User: What surface of the target, the ribonuclease P protein component from Rhodocyclales, does this minibinder cover?

Target: MRRAGCAWESEARSGGGAPCRIQVASDQRFRRSCRLTRPADFTGVFALRRRLASAHFQLNYRPNCCRSARLGVVVPRKLAALAVHRNLLKRICRECFRSHRAGLPECDIVFRLSSRFGRPQRVEVRAEVERLLVRLCEIPAAGSR

Starting binder: GPEYEEMSEEELQALLREMERQLREFLRENPGISPDDREFLEGLFRHMAEEIRQSRDPALGEFLAEVFYDVLDDAQ

In silico complex, binder last:
Amino acid sequence: MRRAGCAWESEARSGGGAPCRIQVASDQRFRRSCRLTRPADFTGVFALRRRLASAHFQLNYRPNCCRSARLGVVVPRKLAALAVHRNLLKRICRECFRSHRAGLPECDIVFRLSSRFGRPQRVEVRAEVERLLVRLCEIPAAGSR
Amino acid sequence: GPEYEEMSEEELQALLREMERQLREFLRENPGISPDDREFLEGLFRHMAEEIRQSRDPALGEFLAEVFYDVLDDAQ
């Protein structure tokens, strides 16, 4: 798949990098290109070991070459057994990311649930996730290599 | 050496077999999946398996497996 994404405009990602693209058919996929989908993307974010933590989440991040932030969300089944809870947590992370995206550094970002919620409350989860995104914005050069 | 204890060959194969089992079950339960989406999922598995084999890092293996399971959940 060809695109105006990172793989064509930068040497930042080995193995062709994460695809970001603007093309006739693939322009309709631009929202999907805001998600991390390649294994090398996740390996790269994990390996850099830059992370922020909250009561229930870890946020890993890594500079990218895609001119915008991209998001991955991981909700382990062992920490949230009910699909309705996993989907709620993922939706909240994605909504908060979308709302803050224009102000985020040019990073690949992975939210990972790291401890159990009891019964997750939408307002409290959102506040926790938003605080992590704000903290990321406060890191000087978070999107710099 | 590495900053972690590497997975044994038995642990590595158990993890990869479980990931592959989940993929096979997903494909069986979703026979109408497009050829492009099927190839994407199979390619993703192969690439993650290679990353896990190369590192043998248990933390990376757990992380990538959970990513893969989340991708399968989202595809349903």

Advisor: Its second and third helices cover a hydrophobic patch formed by target Pro39, Phe42, Phe46 and Val110, bordered by lysines and arginines. All structures and outcomes here are computed, and none has been tested by experiment.

User: What happens with phenylalanine in place of Met48, which rests on target Pro39 from the binder's second helix?

Advisor: Computed binding goes up, and this candidate becomes the working design. The binder shifts, and its Glu66 gains a salt bridge to target Arg112. The new ring reaches both Pro39 and Phe42, probably covering the patch more fully.

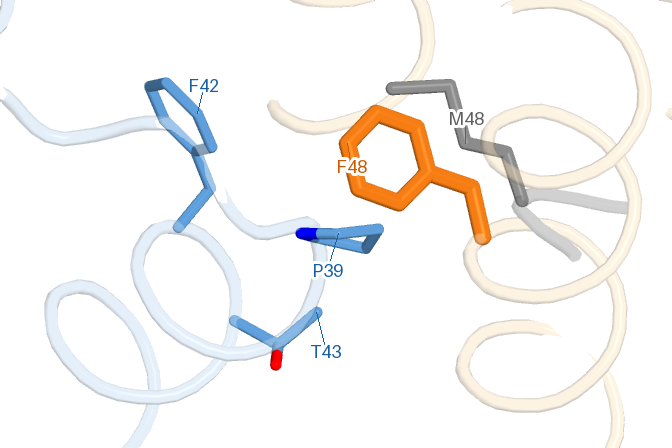
Phenylalanine in place of Met48 near target Pro39, Phe42 and Thr43, with the old side chain gray, the new one orange and the target blue. The close-ups each come from a single predicted structure, whose polar contacts are dashed; some don't hold up in repeat predictions, and the text doesn't count them.

User: And aspartate in place of third-helix Glu66, which touches target Pro76 and pairs with Lys78 and Arg112?

Advisor: A predicted gain, so it stays. In a shifted pose, aspartate keeps those contacts and also lies against Arg112. The shorter acid may fit more snugly between these positive charges.

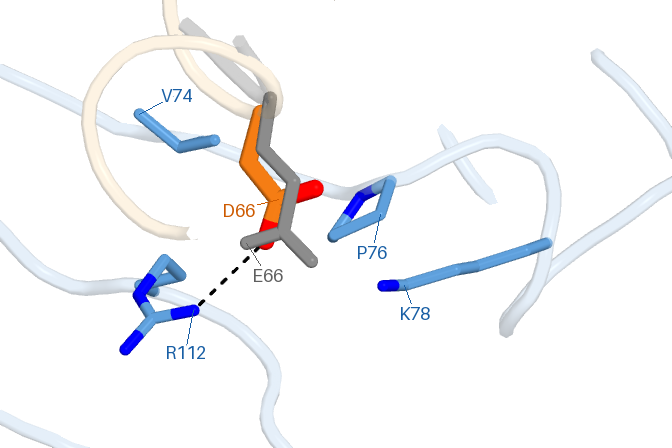
Aspartate in place of Glu66, with target Pro76, Lys78 and Arg112.

User: What about aspartate in place of His47, which touches target Pro39 and Ala40, with leucine in place of Val67, which touches target Phe42?

Advisor: The calculation strongly disfavors the pair. Leucine adds target Val74, but the new aspartate misses Ala40, and the shifted binder loses Asp66's bridge to target Lys78. An acid may suit this nonpolar spot poorly, though either change could be responsible.

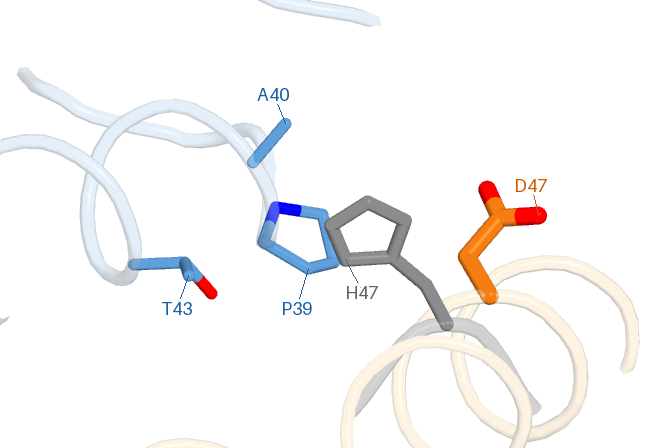
Aspartate in place of His47, with target Pro39, Ala40 and Thr43.

User: Suppose we put phenylalanine in place of both His47 and Asp70? The latter touches target Val74, hydrogen-bonds to Val75's backbone and pairs with Lys90.

Advisor: That candidate is less likely to bind, by the model. Phe47 adds target Thr43, while Phe70 touches its predecessor's partners without either polar bond. Losing the backbone hydrogen bond may outweigh the added packing.

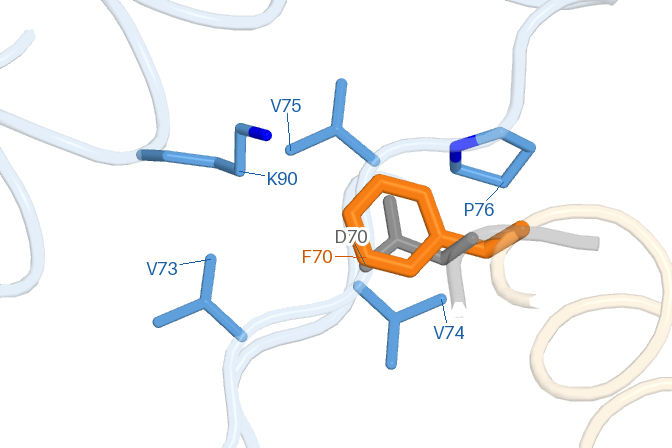
Phenylalanine in place of Asp70, with target Val74, Val75 and Lys90.

User: How about glutamate in place of Phe48, the ring on target Pro39 and Phe42?

Advisor: Computed binding goes down. The pose moves, and glutamate finds no lasting partner, presumably because a charge is poorly suited to this hydrophobic surface.

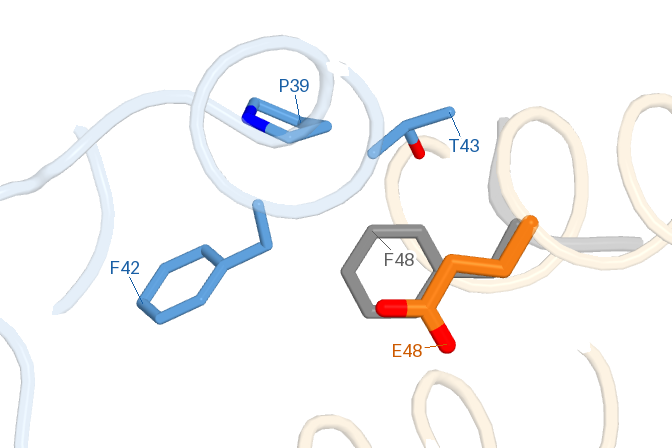
Glutamate in place of Phe48, with target Pro39, Phe42 and Thr43.

User: Take isoleucine in place of Tyr4, Glu51 and Leu60, plus glutamate in place of Asp66. The first grazes target Arg49, the next two touch Thr43 and Phe46 respectively, and the last pairs with Lys78 and Arg112.

Advisor: A large predicted loss. The model cannot place this binder reliably, so there are no contacts to explain which changes matter.

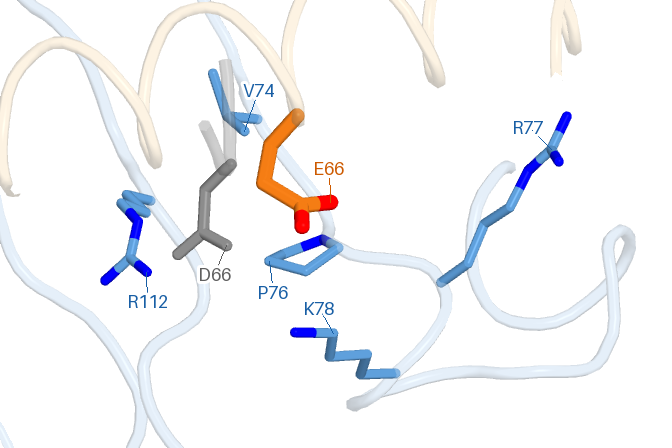
Glutamate in place of Asp66, with target Pro76, Lys78 and Arg112.

User: What does leucine in place of Val67, against target Phe42, do alone?

Advisor: It is disfavored by the calculation. Leucine still meets Phe42, but binder Leu64 no longer does, so the longer side chain may crowd its neighbor.

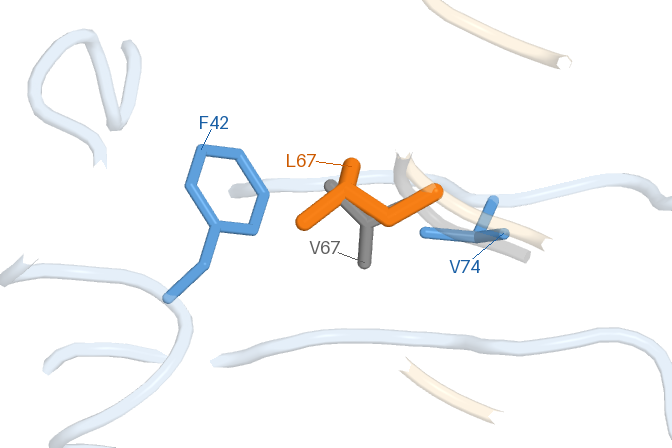
Leucine in place of Val67, with target Phe42 and Val74.

User: Consider valine in place of Phe40, leucine in place of Phe63, isoleucine in place of Asp70 and tyrosine in place of Asp73. Phe40 brushes target Thr37, and Phe63 nestles among target Phe42, Phe46, Val110 and Arg112. Asp70 bonds to target Val75 and Lys90, and Asp73 to Arg77 and Arg86.

Advisor: Computed binding falls sharply, and no dependable pose emerges. Removing a central ring and two acids together plausibly costs too much, but their shares cannot be separated.

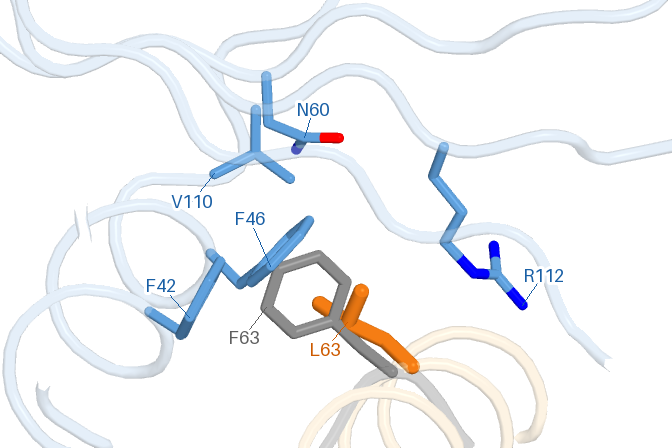
Leucine in place of Phe63, with target Phe42, Phe46, Val110 and Arg112.

User: And isoleucine in place of Leu44 with valine in place of Phe48? Both old residues touch target Pro39, and the ring also reaches Phe42.

Advisor: This is a predicted loss. The binder shifts, isoleucine only skims Pro39, and valine keeps Pro39 but misses Phe42. These beta-branched side chains may lack the reach to cover the patch.

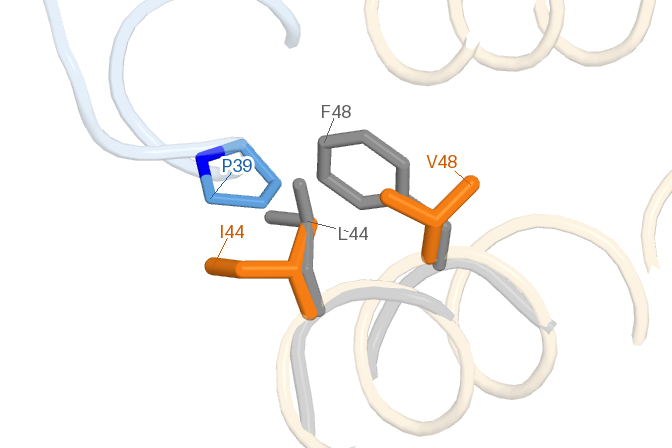
Valine in place of Phe48 and isoleucine in place of Leu44 near target Pro39, with the old binder overlaid on the new pose.

User: What of tyrosine in place of Asp66, which touches target Pro76 and pairs with Lys78 and Arg112?

Advisor: By the model, binding becomes far less likely. Tyrosine touches all three and hydrogen-bonds to Lys78, but forms no salt bridges, and binder Phe63 loses target Arg112. Packing apparently cannot replace the charge.

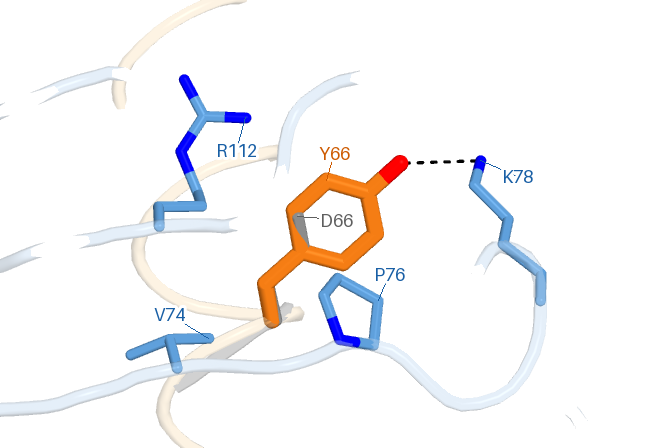
Tyrosine in place of Asp66, with target Pro76, Lys78 and Arg112.

User: Now take glutamate in place of Arg24, tyrosine in place of both His47 and Phe48, and threonine in place of Asp70. Arg24 has no regular partner. His47 touches target Pro39 and Ala40, Phe48 touches Pro39 and Phe42, and Asp70 bonds to Val75 and Lys90.

Advisor: The calculation favors this set, making it the working design. Glu24 stays unengaged. In a shifted pose both tyrosines touch target Pro39, and Tyr48 hydrogen-bonds to its backbone. Thr70 keeps the bond to target Val75, while binder Asp73 picks up Lys90. Adding one backbone bond while keeping the other may help, though no change is isolated.

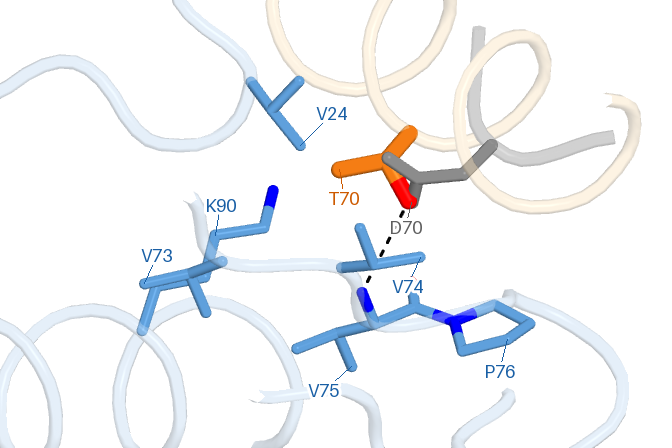
Threonine in place of Asp70, with target Val74, Val75 and Lys90.

User: What about leucine in place of Phe40, now against target Arg21, and lysine in place of Glu62, which pairs with target Lys78 and Arg112?

Advisor: Computed binding drops. The pose shifts and neither new residue holds a contact. Lysine brings positive charge to an already positive site, a plausible cause, though the lost ring could contribute.

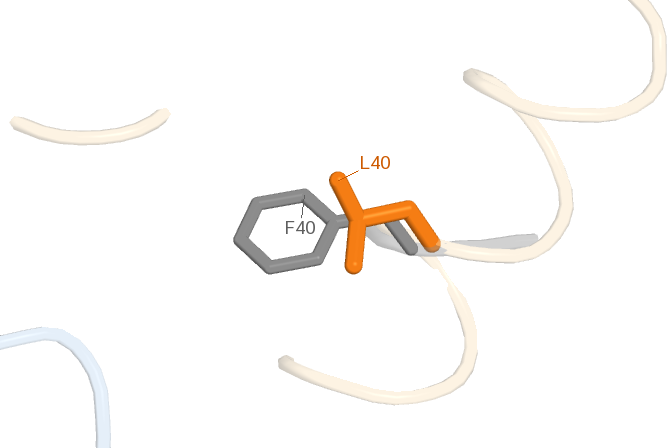
Leucine in place of Phe40, with the old binder overlaid on the new pose and no target residue near enough to draw.

User: And serine in place of Asp66, which currently touches target Pro76 and pairs with Arg112?

Advisor: The predicted loss is large. Serine just brushes target Val74 and Pro76. Since both small and bulky neutral residues fare badly here, negative charge seems to be the requirement.

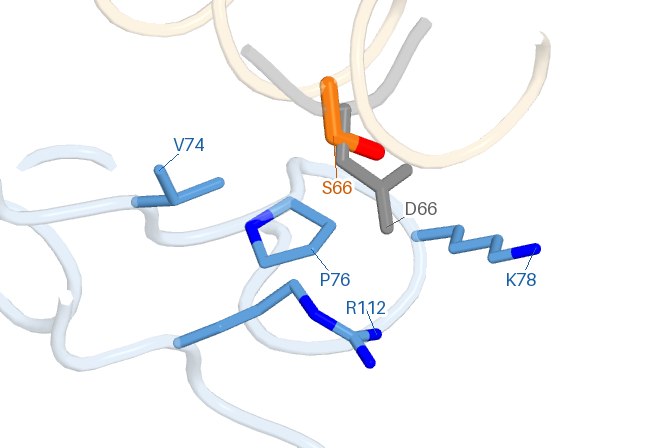
Serine in place of Asp66, with target Val74, Pro76, Lys78 and Arg112.

User: How does tyrosine in place of Pro2, which has no stable contact, fare with tryptophan in place of Tyr47, on target Pro39?

Advisor: Computed binding is about level, and the working design stands. Tyr2 hydrogen-bonds to target Arg49 and Trp47 adds Arg38. However, the binder shifts, its Leu44 leaves target Pro39, and its Tyr48 bonds to the backbone of Thr37 instead. Gains and losses may cancel.

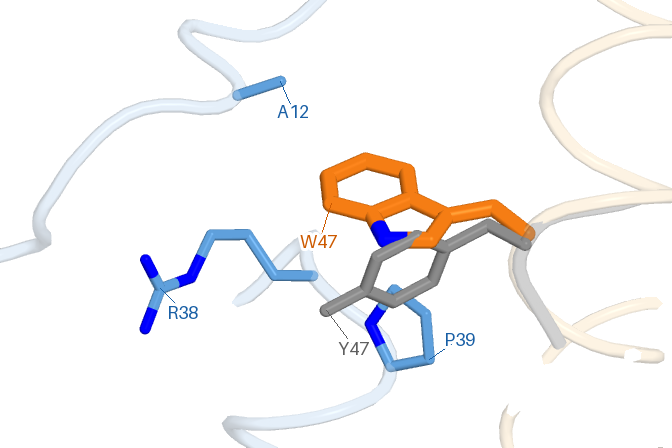
Tryptophan in place of Tyr47 near target Arg38 and Pro39, with the old binder overlaid on the new pose.

User: What about glutamine in place of Glu50 and lysine in place of Ala75? Neither old residue consistently touches the target.

Advisor: The pair is favored by the calculation and carried forward. Neither new residue engages the target either, so the contacts leave this unexplained.

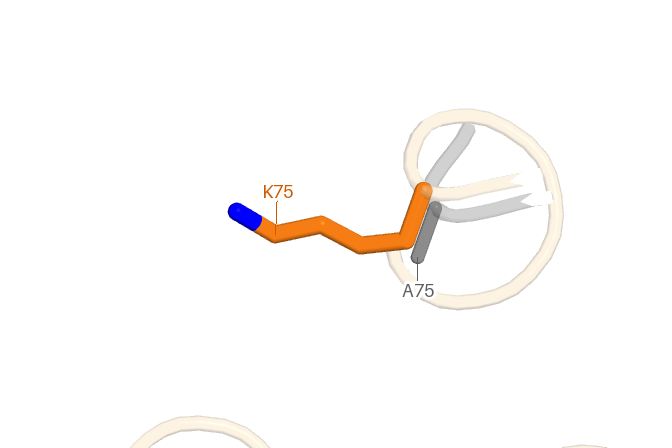
Lysine in place of Ala75, with no target residue near enough to draw.

User: And phenylalanine in place of Leu44, on target Pro39, with glutamine in place of Glu51, which hydrogen-bonds to target Thr43?

Advisor: Computed binding rises, and both changes are kept. Phe44 stays on Pro39. Gln51 only grazes Thr43, but binder Tyr48 and Leu64 now rest against it, and binder Val67 reaches target Val74. Broader packing may outweigh the lost hydrogen bond.

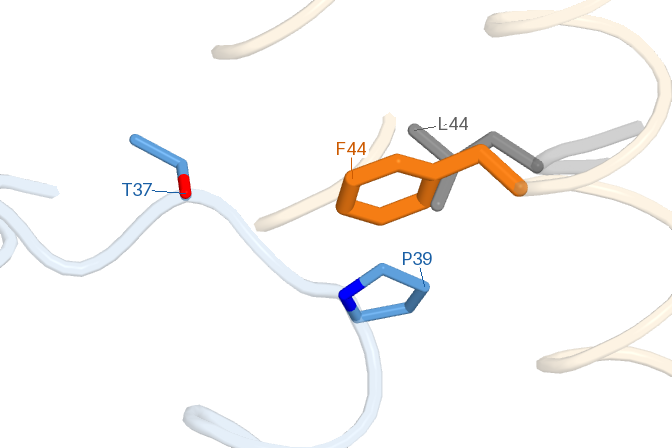
Phenylalanine in place of Leu44, with target Thr37 and Pro39.

User: Consider histidine in place of Phe40, methionine in place of Tyr48, tyrosine in place of Asp73 and tryptophan in place of Asp74. Phe40 skims target Thr37, and Tyr48 bonds to Pro39's backbone. Both acids pair with target Lys90, and Asp73 also with Arg77 and Arg86.

Advisor: The model rates this less likely to bind. His40 makes no lasting contact, Met48 touches target Pro39 without the hydrogen bond, Tyr73 bonds only to Arg77, and Trp74 makes glancing contacts. The lost salt bridges and backbone bond probably contribute.

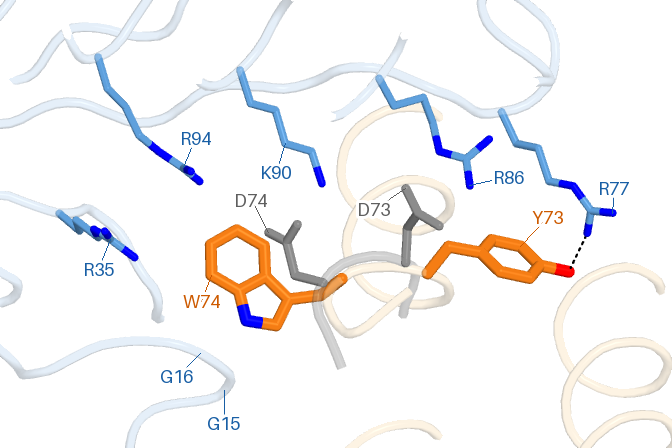
Tyrosine in place of Asp73 and tryptophan in place of Asp74, with target Arg77, Arg86, Lys90 and Arg94.

User: Which design comes out best overall?

Advisor: The working design that gained Phe44 and Gln51. It also carries Glu24, Tyr47, Tyr48, Gln50, Asp66, Thr70 and Lys75, and is predicted to bind far better than the start, with a confidently modelled interface.

Final binder: GPEYEEMSEEELQALLREMERQLEEFLRENPGISPDDREFLEGFFRYYAQQIRQSRDPALGEFLADVFYTVLDDKQ

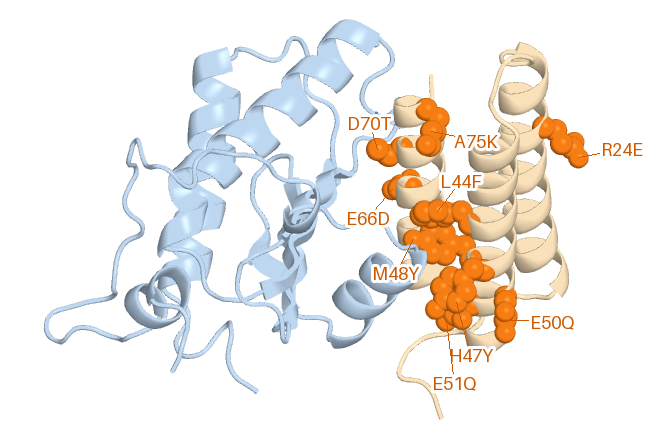
The final complex, with the target pale blue, the binder pale orange and side chains that differ from the start as orange spheres.

User: So what does this target want from a binder?

Advisor: The predictions favor a hydrophobic center with acidic edges. Aromatic rings at binder positions 44, 47 and 48 cover target Pro39, with Tyr48 bonding to its backbone. Binder Leu60, Phe63 and Val67 cover the patch around target Phe42 and Phe46, and a small hydrogen-bonding residue at binder position 70 meets the backbone of target Val75.

Binder Glu62 and Asp66 pair with target Lys78 and Arg112, while binder Asp73 and Asp74 serve the cluster of target Arg77, Arg86 and Lys90.

Single changes argue against a neutral residue at binder position 66, glutamate at 48 and leucine at 67. Less certainly, combined changes argue against an acid at 47, lysine at 62, a smaller residue at 63, and bulky uncharged residues at 70, 73 and 74.